# Mutations in a minibinder against a Eubacterium pyruvativorans DUF3841 domain-containing protein

Target sequence: MNERVTMWSSQTPEVLDIIRRDGVSTVKRAYIRKKYGETAWIFLEAYDFMNGALRRKVPQPEGAESPVWMFRDPSRASMDASSVLLELSVPADQMICFDLREWQKILGLSFLGSREETAAFQRKLKRFGIREVSDVFGSGFYPSLRREVINSWQNLFSDTAIYEEYIQGAAWCIRKEWIISVTEGGQTNE

Starting binder, 64 residues: MSKRYSNRFRGELLSKLKEKIIARGFDKDPELMEVYEELKRLVENGEKISEELISAALWLVQNH

Modelled complex:
Amino acid sequence: MNERVTMWSSQTPEVLDIIRRDGVSTVKRAYIRKKYGETAWIFLEAYDFMNGALRRKVPQPEGAESPVWMFRDPSRASMDASSVLLELSVPADQMICFDLREWQKILGLSFLGSREETAAFQRKLKRFGIREVSDVFGSGFYPSLRREVINSWQNLFSDTAIYEEYIQGAAWCIRKEWIISVTEGGQTNE
Amino acid sequence: MSKRYSNRFRGELLSKLKEKIIARGFDKDPELMEVYEELKRLVENGEKISEELISAALWLVQNH
Repeated sequence: MNERVTMWSSQTPEVLDIIRRDGVSTVKRAYIRKKYGETAWIFLEAYDFMNGALRRKVPQPEGAESPVWMFRDPSRASMDASSVLLELSVPADQMICFDLREWQKILGLSFLGSREETAAFQRKLKRFGIREVSDVFGSGFYPSLRREVINSWQNLFSDTAIYEEYIQGAAWCIRKEWIISVTEGGQTNE
Repeated sequence: MSKRYSNRFRGELLSKLKEKIIARGFDKDPELMEVYEELKRLVENGEKISEELISAALWLVQNH
């Protein structure tokens, strides 16, 4: 008996067409590189962490290479005139949830910890002469610091309760049978 | 060492935020506008961009 969670995901019409045609849509790593271009490397760093976390809870389907994002609050889904908003009934065992405000910090490759731990890490960066966290990830000269940052991201999955407006989810796919409703672009948060 | 915040990285991040603004409509998302305008100012002036601003921009660019 699988508990289900109502989630919202903003997708392109092309993804919706794939879901309707094939019964499922997944995300390829090559799609992420094409979509984000010169910015793709930073997304892929954070996404590789999330892939690891998701894999520990949810068996990875063949062909799925990156998470699909969804939200408890539809106003958090990215909206424009060309996108569609999917209301989804998702089995709880097919996704993981986290605080989008902490995930935002991970997207920037920031250290994730207590106020004291974060301050201590920032002092360490200063002692190394490092001005930007990107130098920790991009240079190859700081493998221990890089590992320390990535290890701190386990704090994303604390047991702290999250207000619904901040709940973000990751899943391997969107399945056709999860779709409750489809809303054409635009105005979910007015 | 292609993983640094290159000028091409910064320019493309700014471009993707602008795409979001155009698609949503001006004045529909004040947070998006504030992040875009600050990032634009820093990029155009060649100034350092804080981790907080990069993180906010990346989250806003992250899709559905």

The site combines nonpolar target residues, including W41, I42, F43, F71 and L107, with polar ones such as E38, T39, D80 and Q104. The binder meets it through its N-terminal loop and helices 1 and 3. All structures and binding outcomes here are computed predictions, and none comes from an assay. Each candidate is made from, and compared with, the running best.

## Candidate 1: S6R and R24I

Predicted binding is reduced, and the starting design stays. In the binder's N-terminal loop, R6 gains salt bridges with target E132 and D135. In helix 1, however, I24 only grazes target D80, where arginine rested, and binder Y5 leaves target I42 and S134. These losses may outweigh the new charge pairing.

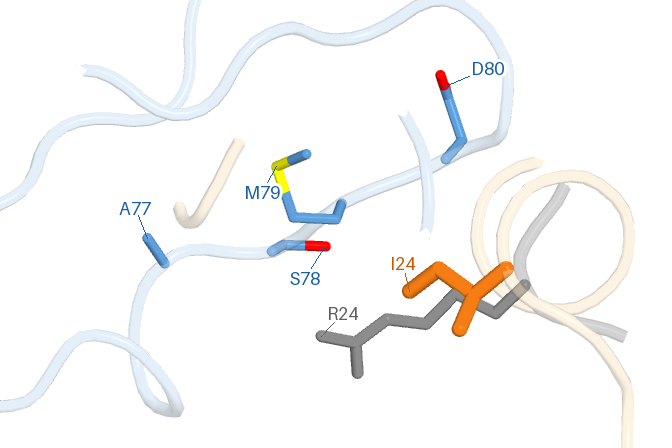
R24I near target S78, M79 and D80, with the old side chain gray, the new one orange and target residues blue. In every panel, a dashed line is a polar contact in that particular model; the description keeps to bonds found in a majority of the models.

## Candidate 2: R4K and E34R

This pair is superior by the score and is carried forward. Loop residue K4 settles against target W41, S134 and G138, whereas arginine only brushed the surface. Position 34, in helix 2, has no lasting target contact as either residue. Lysine may fit better, though its effect is not isolated.

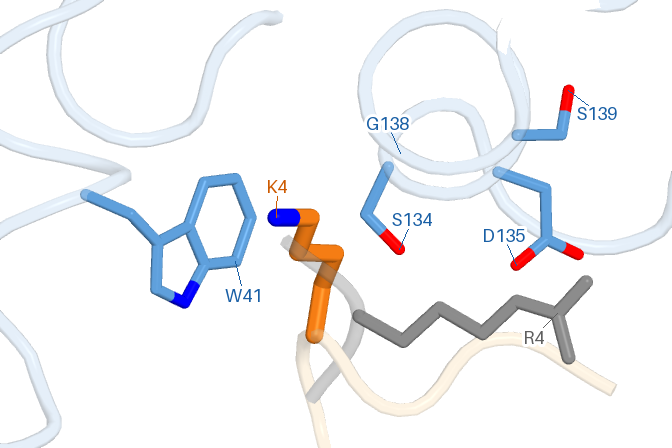
R4K beside target W41, S134, D135 and G138.

## Candidate 3: S15L and L17E

These helix 1 mutations are computed to be favorable, and both are kept. E17 reaches target T39, which leucine did not, while position 15 stays out of contact. The binder also repositions: its F9 leaves target T39 and I42, and its Y5 gains target L109, F137 and a backbone hydrogen bond to S134. The benefit may lie in this new seating.

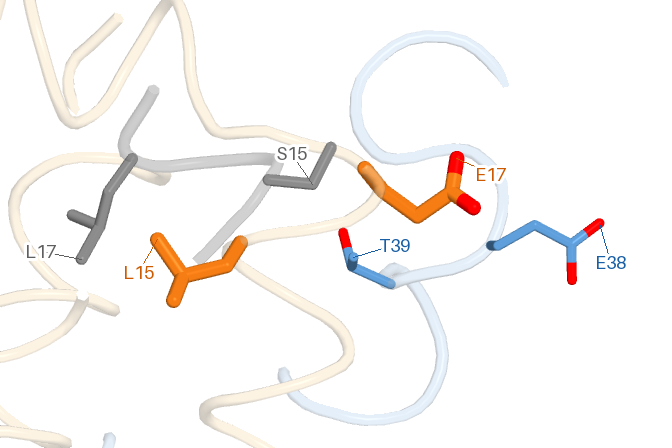
L17E and S15L with target E38 and T39, the old binder laid onto the new pose.

## Candidate 4: E17A and K48F

Predicted binding falls sharply, so the pair is dropped. A17 loses the contact with target T39, while loop residue F48 gains one with target E132. The binder moves again, and its Y5 gives up the interactions just acquired. This suggests that the previous seating matters, although either mutation could have disturbed it.

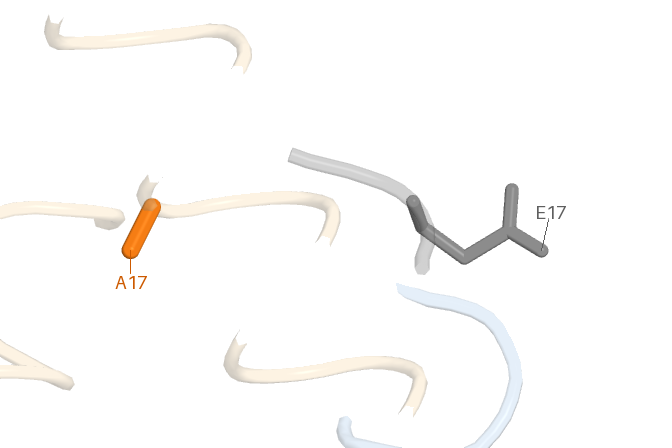
E17A, with the old binder laid onto the new pose and no target residue close enough to draw.

## Candidate 5: R10G and L60M

The candidate is far inferior by the score and is discarded. In helix 1, R10 lies against target I42 and hydrogen bonds to S134 and the G108 backbone. Glycine cannot bridge that distance and tends to destabilize helices. Binder Y5 also loses target L109, S134 and F137. Position 60, in helix 3, makes no lasting contact, so R10G is the likelier cause.

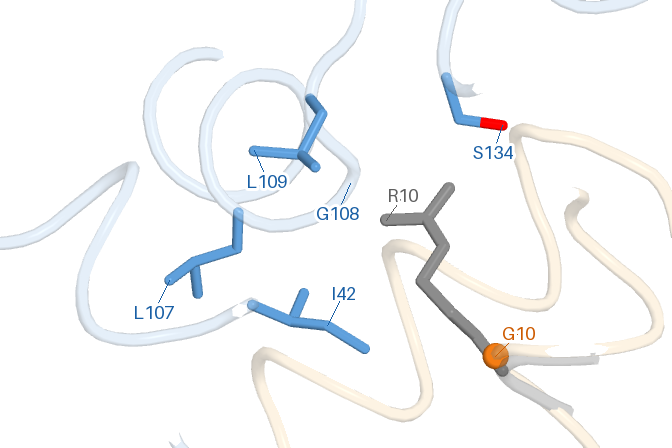
R10G near target I42, G108 and S134.

## Candidate 6: S2V and K18R

Predicted binding is essentially unchanged, and the running best stands. Binder S2 only skims target G138 and S139, and valine makes no lasting contact. Position 18, in helix 1, is off the interface with either basic residue, so little is gained or lost.

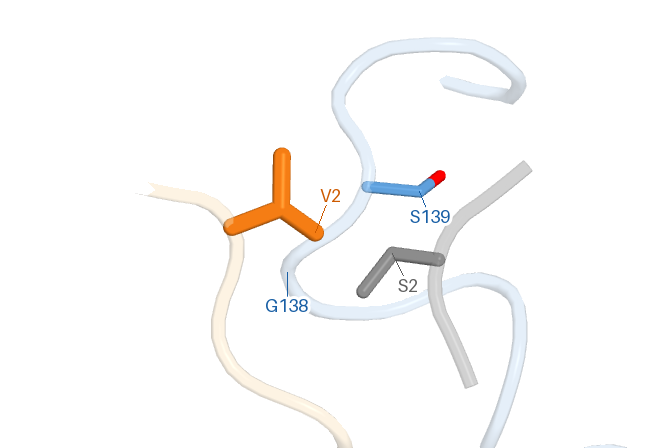
S2V near target G138 and S139, the old binder laid onto the new pose.

## Candidate 7: Y5E and K28D

The pair is computed to be strongly unfavorable and is not kept. Binder Y5 contacts target W41, L109, F137 and G138, whereas glutamate retains only the backbone hydrogen bond to S134. Loop position 28 is out of contact throughout. Replacing an aromatic ring with a charge on this largely nonpolar patch probably explains the loss.

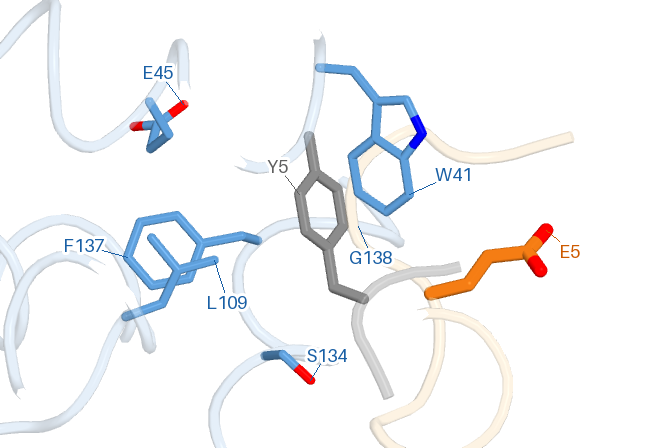
Y5E among target W41, L109, S134, F137 and G138.

## Candidate 8: E51K and W59T

This candidate is inferior by the score and is set aside. In helix 3, W59 lies against target F71, L100, Q104 and L107 and hydrogen bonds to Q168. Threonine reaches only Q104, with a hydrogen bond that seems a poor exchange for the broad indole surface. Binder position 51 stays marginal with either charge.

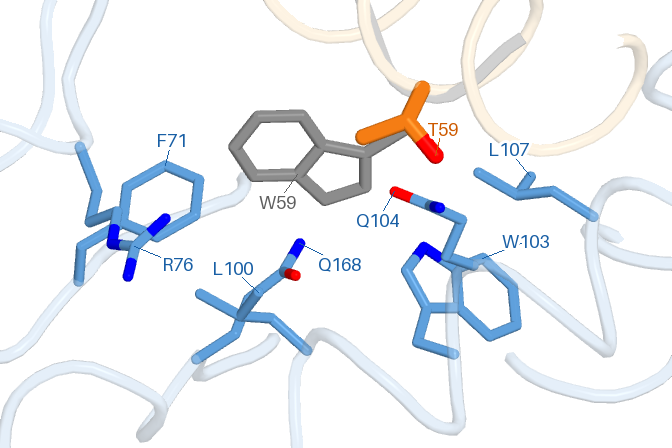
W59T among target F71, L100, Q104, L107 and Q168.

## Candidate 9: R10A and E51K

Predicted binding is greatly reduced, and neither mutation is retained. A10 loses arginine's hydrogen bonds, and binder Y5 again loses target F137 and its bond to S134. Binder K51 now bonds to target S134 and the G108 backbone, yet does not rescue the design. Alanine suits helices, so the losses with both glycine and alanine point to the missing arginine side chain.

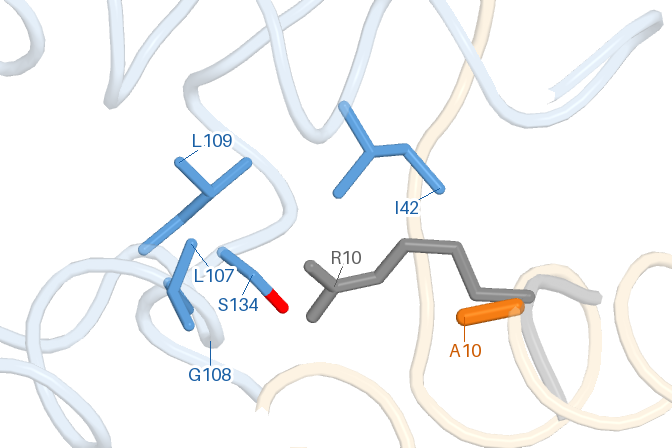
R10A near target I42, G108 and S134.

## Candidate 10: I49H and N63Y

The computed effect is highly unfavorable, leaving the running best in place. Near the end of helix 3, Y63 gains contact with target W69 and F71 and a hydrogen bond to Q168. In the loop, H49 loses only a faint touch on target E132. The contacts do not explain this result.

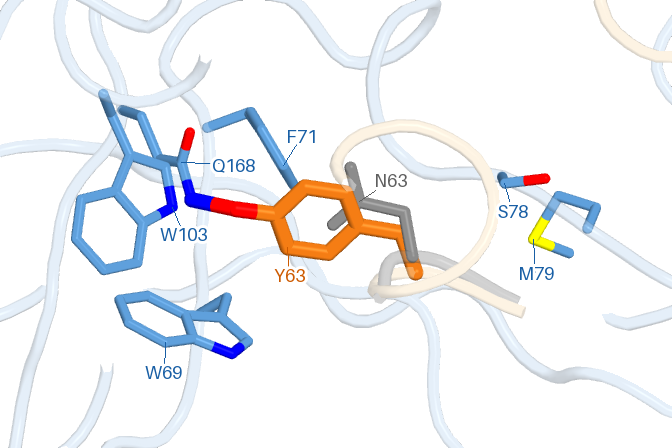
N63Y beside target W69, F71 and Q168.

## Candidate 11: P30K and L42N

Predicted binding is improved, and this becomes the running best. Neither helix 2 position holds a target contact before or after. Elsewhere, binder L14 meets target I42, while binder E17 and Q62 gain hydrogen bonds to target T39 and Q168, respectively. The effect is presumably indirect, perhaps through how the binder's helices sit together.

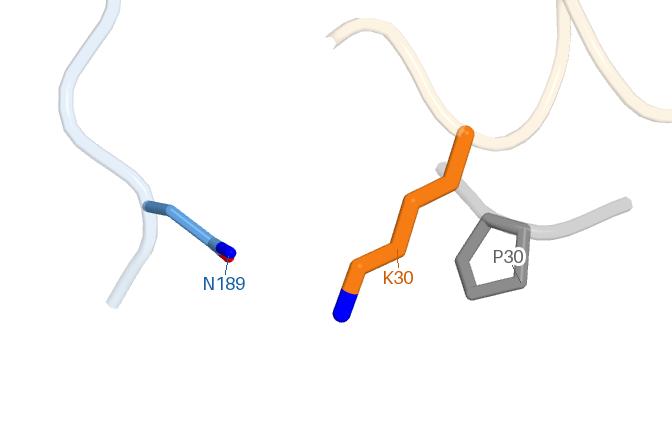
P30K with target N189.

## Candidate 12: S55Q and L58Q

The score is about level, and the mutations are not adopted. In helix 3, Q55 trades serine's hydrogen bond to the target Q104 backbone for one to S110. Q58 keeps leucine's contacts with target I42, F43 and L107 and adds hydrogen bonds to the I42 and L107 backbones. Those bonds may just offset the cost of burying an amide.

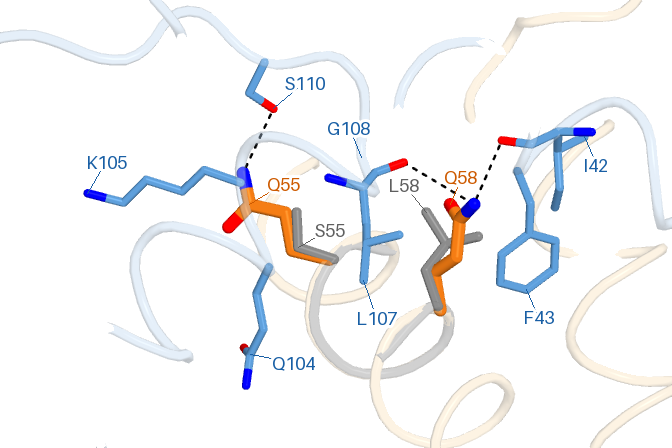
L58Q and S55Q with target I42, F43, Q104, L107 and S110.

## Candidate 13: F9P and K18M

The candidate is superior by the score, and both mutations are carried forward. P9 gives up phenylalanine's contact with target W41, M18 remains off the interface, and binder S6 gains a hydrogen bond to target D135. Proline is often tolerated in a helix's first turn and might help orient the preceding loop, but neither mutation is tested alone.

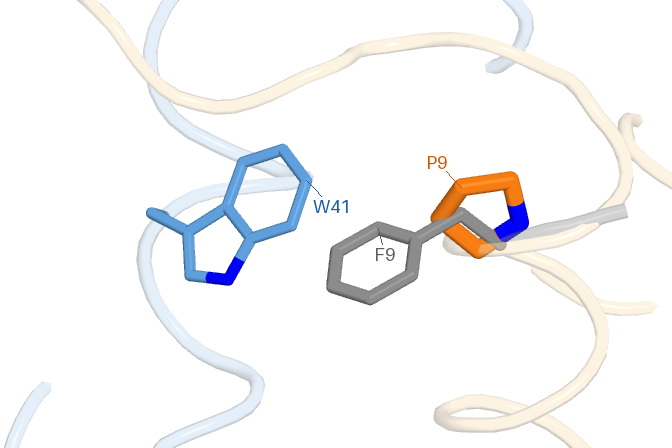
F9P beside target W41.

## Candidate 14: K4Y and F26Y

Predicted binding hardly changes, so the running best is retained. By now binder K4 only brushes target W41, and tyrosine does likewise. Loop residue Y26 preserves phenylalanine's contacts with target S78, M79 and D80 and adds hydrogen bonds to the M79 and D80 backbones, without evident benefit.

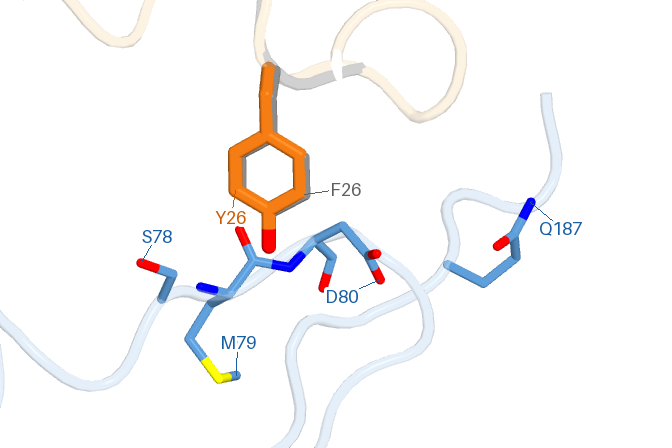
F26Y against target S78, M79 and D80.

## Candidate 15: E51D and S55G

These helix 3 mutations are computed to be roughly neutral and are not kept. D51, like glutamate, only skirts target S110 and V133. G55 loses serine's hydrogen bond to the target Q104 backbone, which suggests that this bond is dispensable.

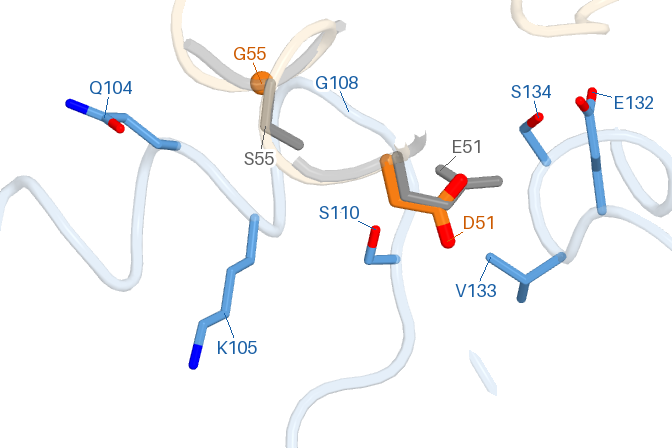
S55G and E51D near target Q104, G108, S110 and V133.

## The final design

Candidate 13 is the overall best, far superior to the start by the score and with a confidently predicted interface. It carries R4K, F9P, S15L, L17E, K18M, P30K, E34R and L42N.

Final sequence: MSKKYSNRPRGELLLKEMEKIIARGFDKDKELMRVYEELKRNVENGEKISEELISAALWLVQNH

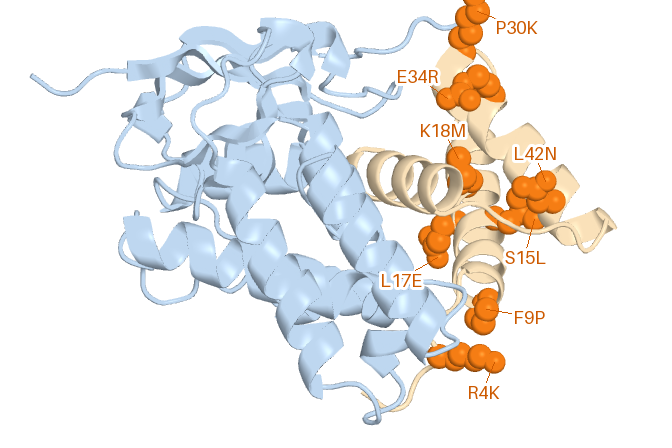
The final complex, with the target pale blue, the binder pale orange and side chains that differ from the start as orange spheres.

## What the predictions favor

The predictions favor an aromatic residue at binder position 5, against target W41, L109 and F137, and arginine at 10, reaching target G108 and S134. They also favor tryptophan at 59, over target F71, L100 and L107. Glutamate at 17, bonded to target T39, and arginine at 24, paired with target D80, appear useful. All these inferences rest on paired mutations.

Binder Q62 bonds to target Y47, W103 and Q168 but is never varied. Position 58 accepts leucine or glutamine against target I42, F43 and L107, position 26 accepts either aromatic ring tried, and position 55 appears tolerant.

The changes to avoid are an acidic residue at 5, small residues at 10 or 59, and any that unseat Y5. Added hydrogen bonds or salt bridges do not reliably improve predicted binding, whereas mutations away from the interface sometimes do.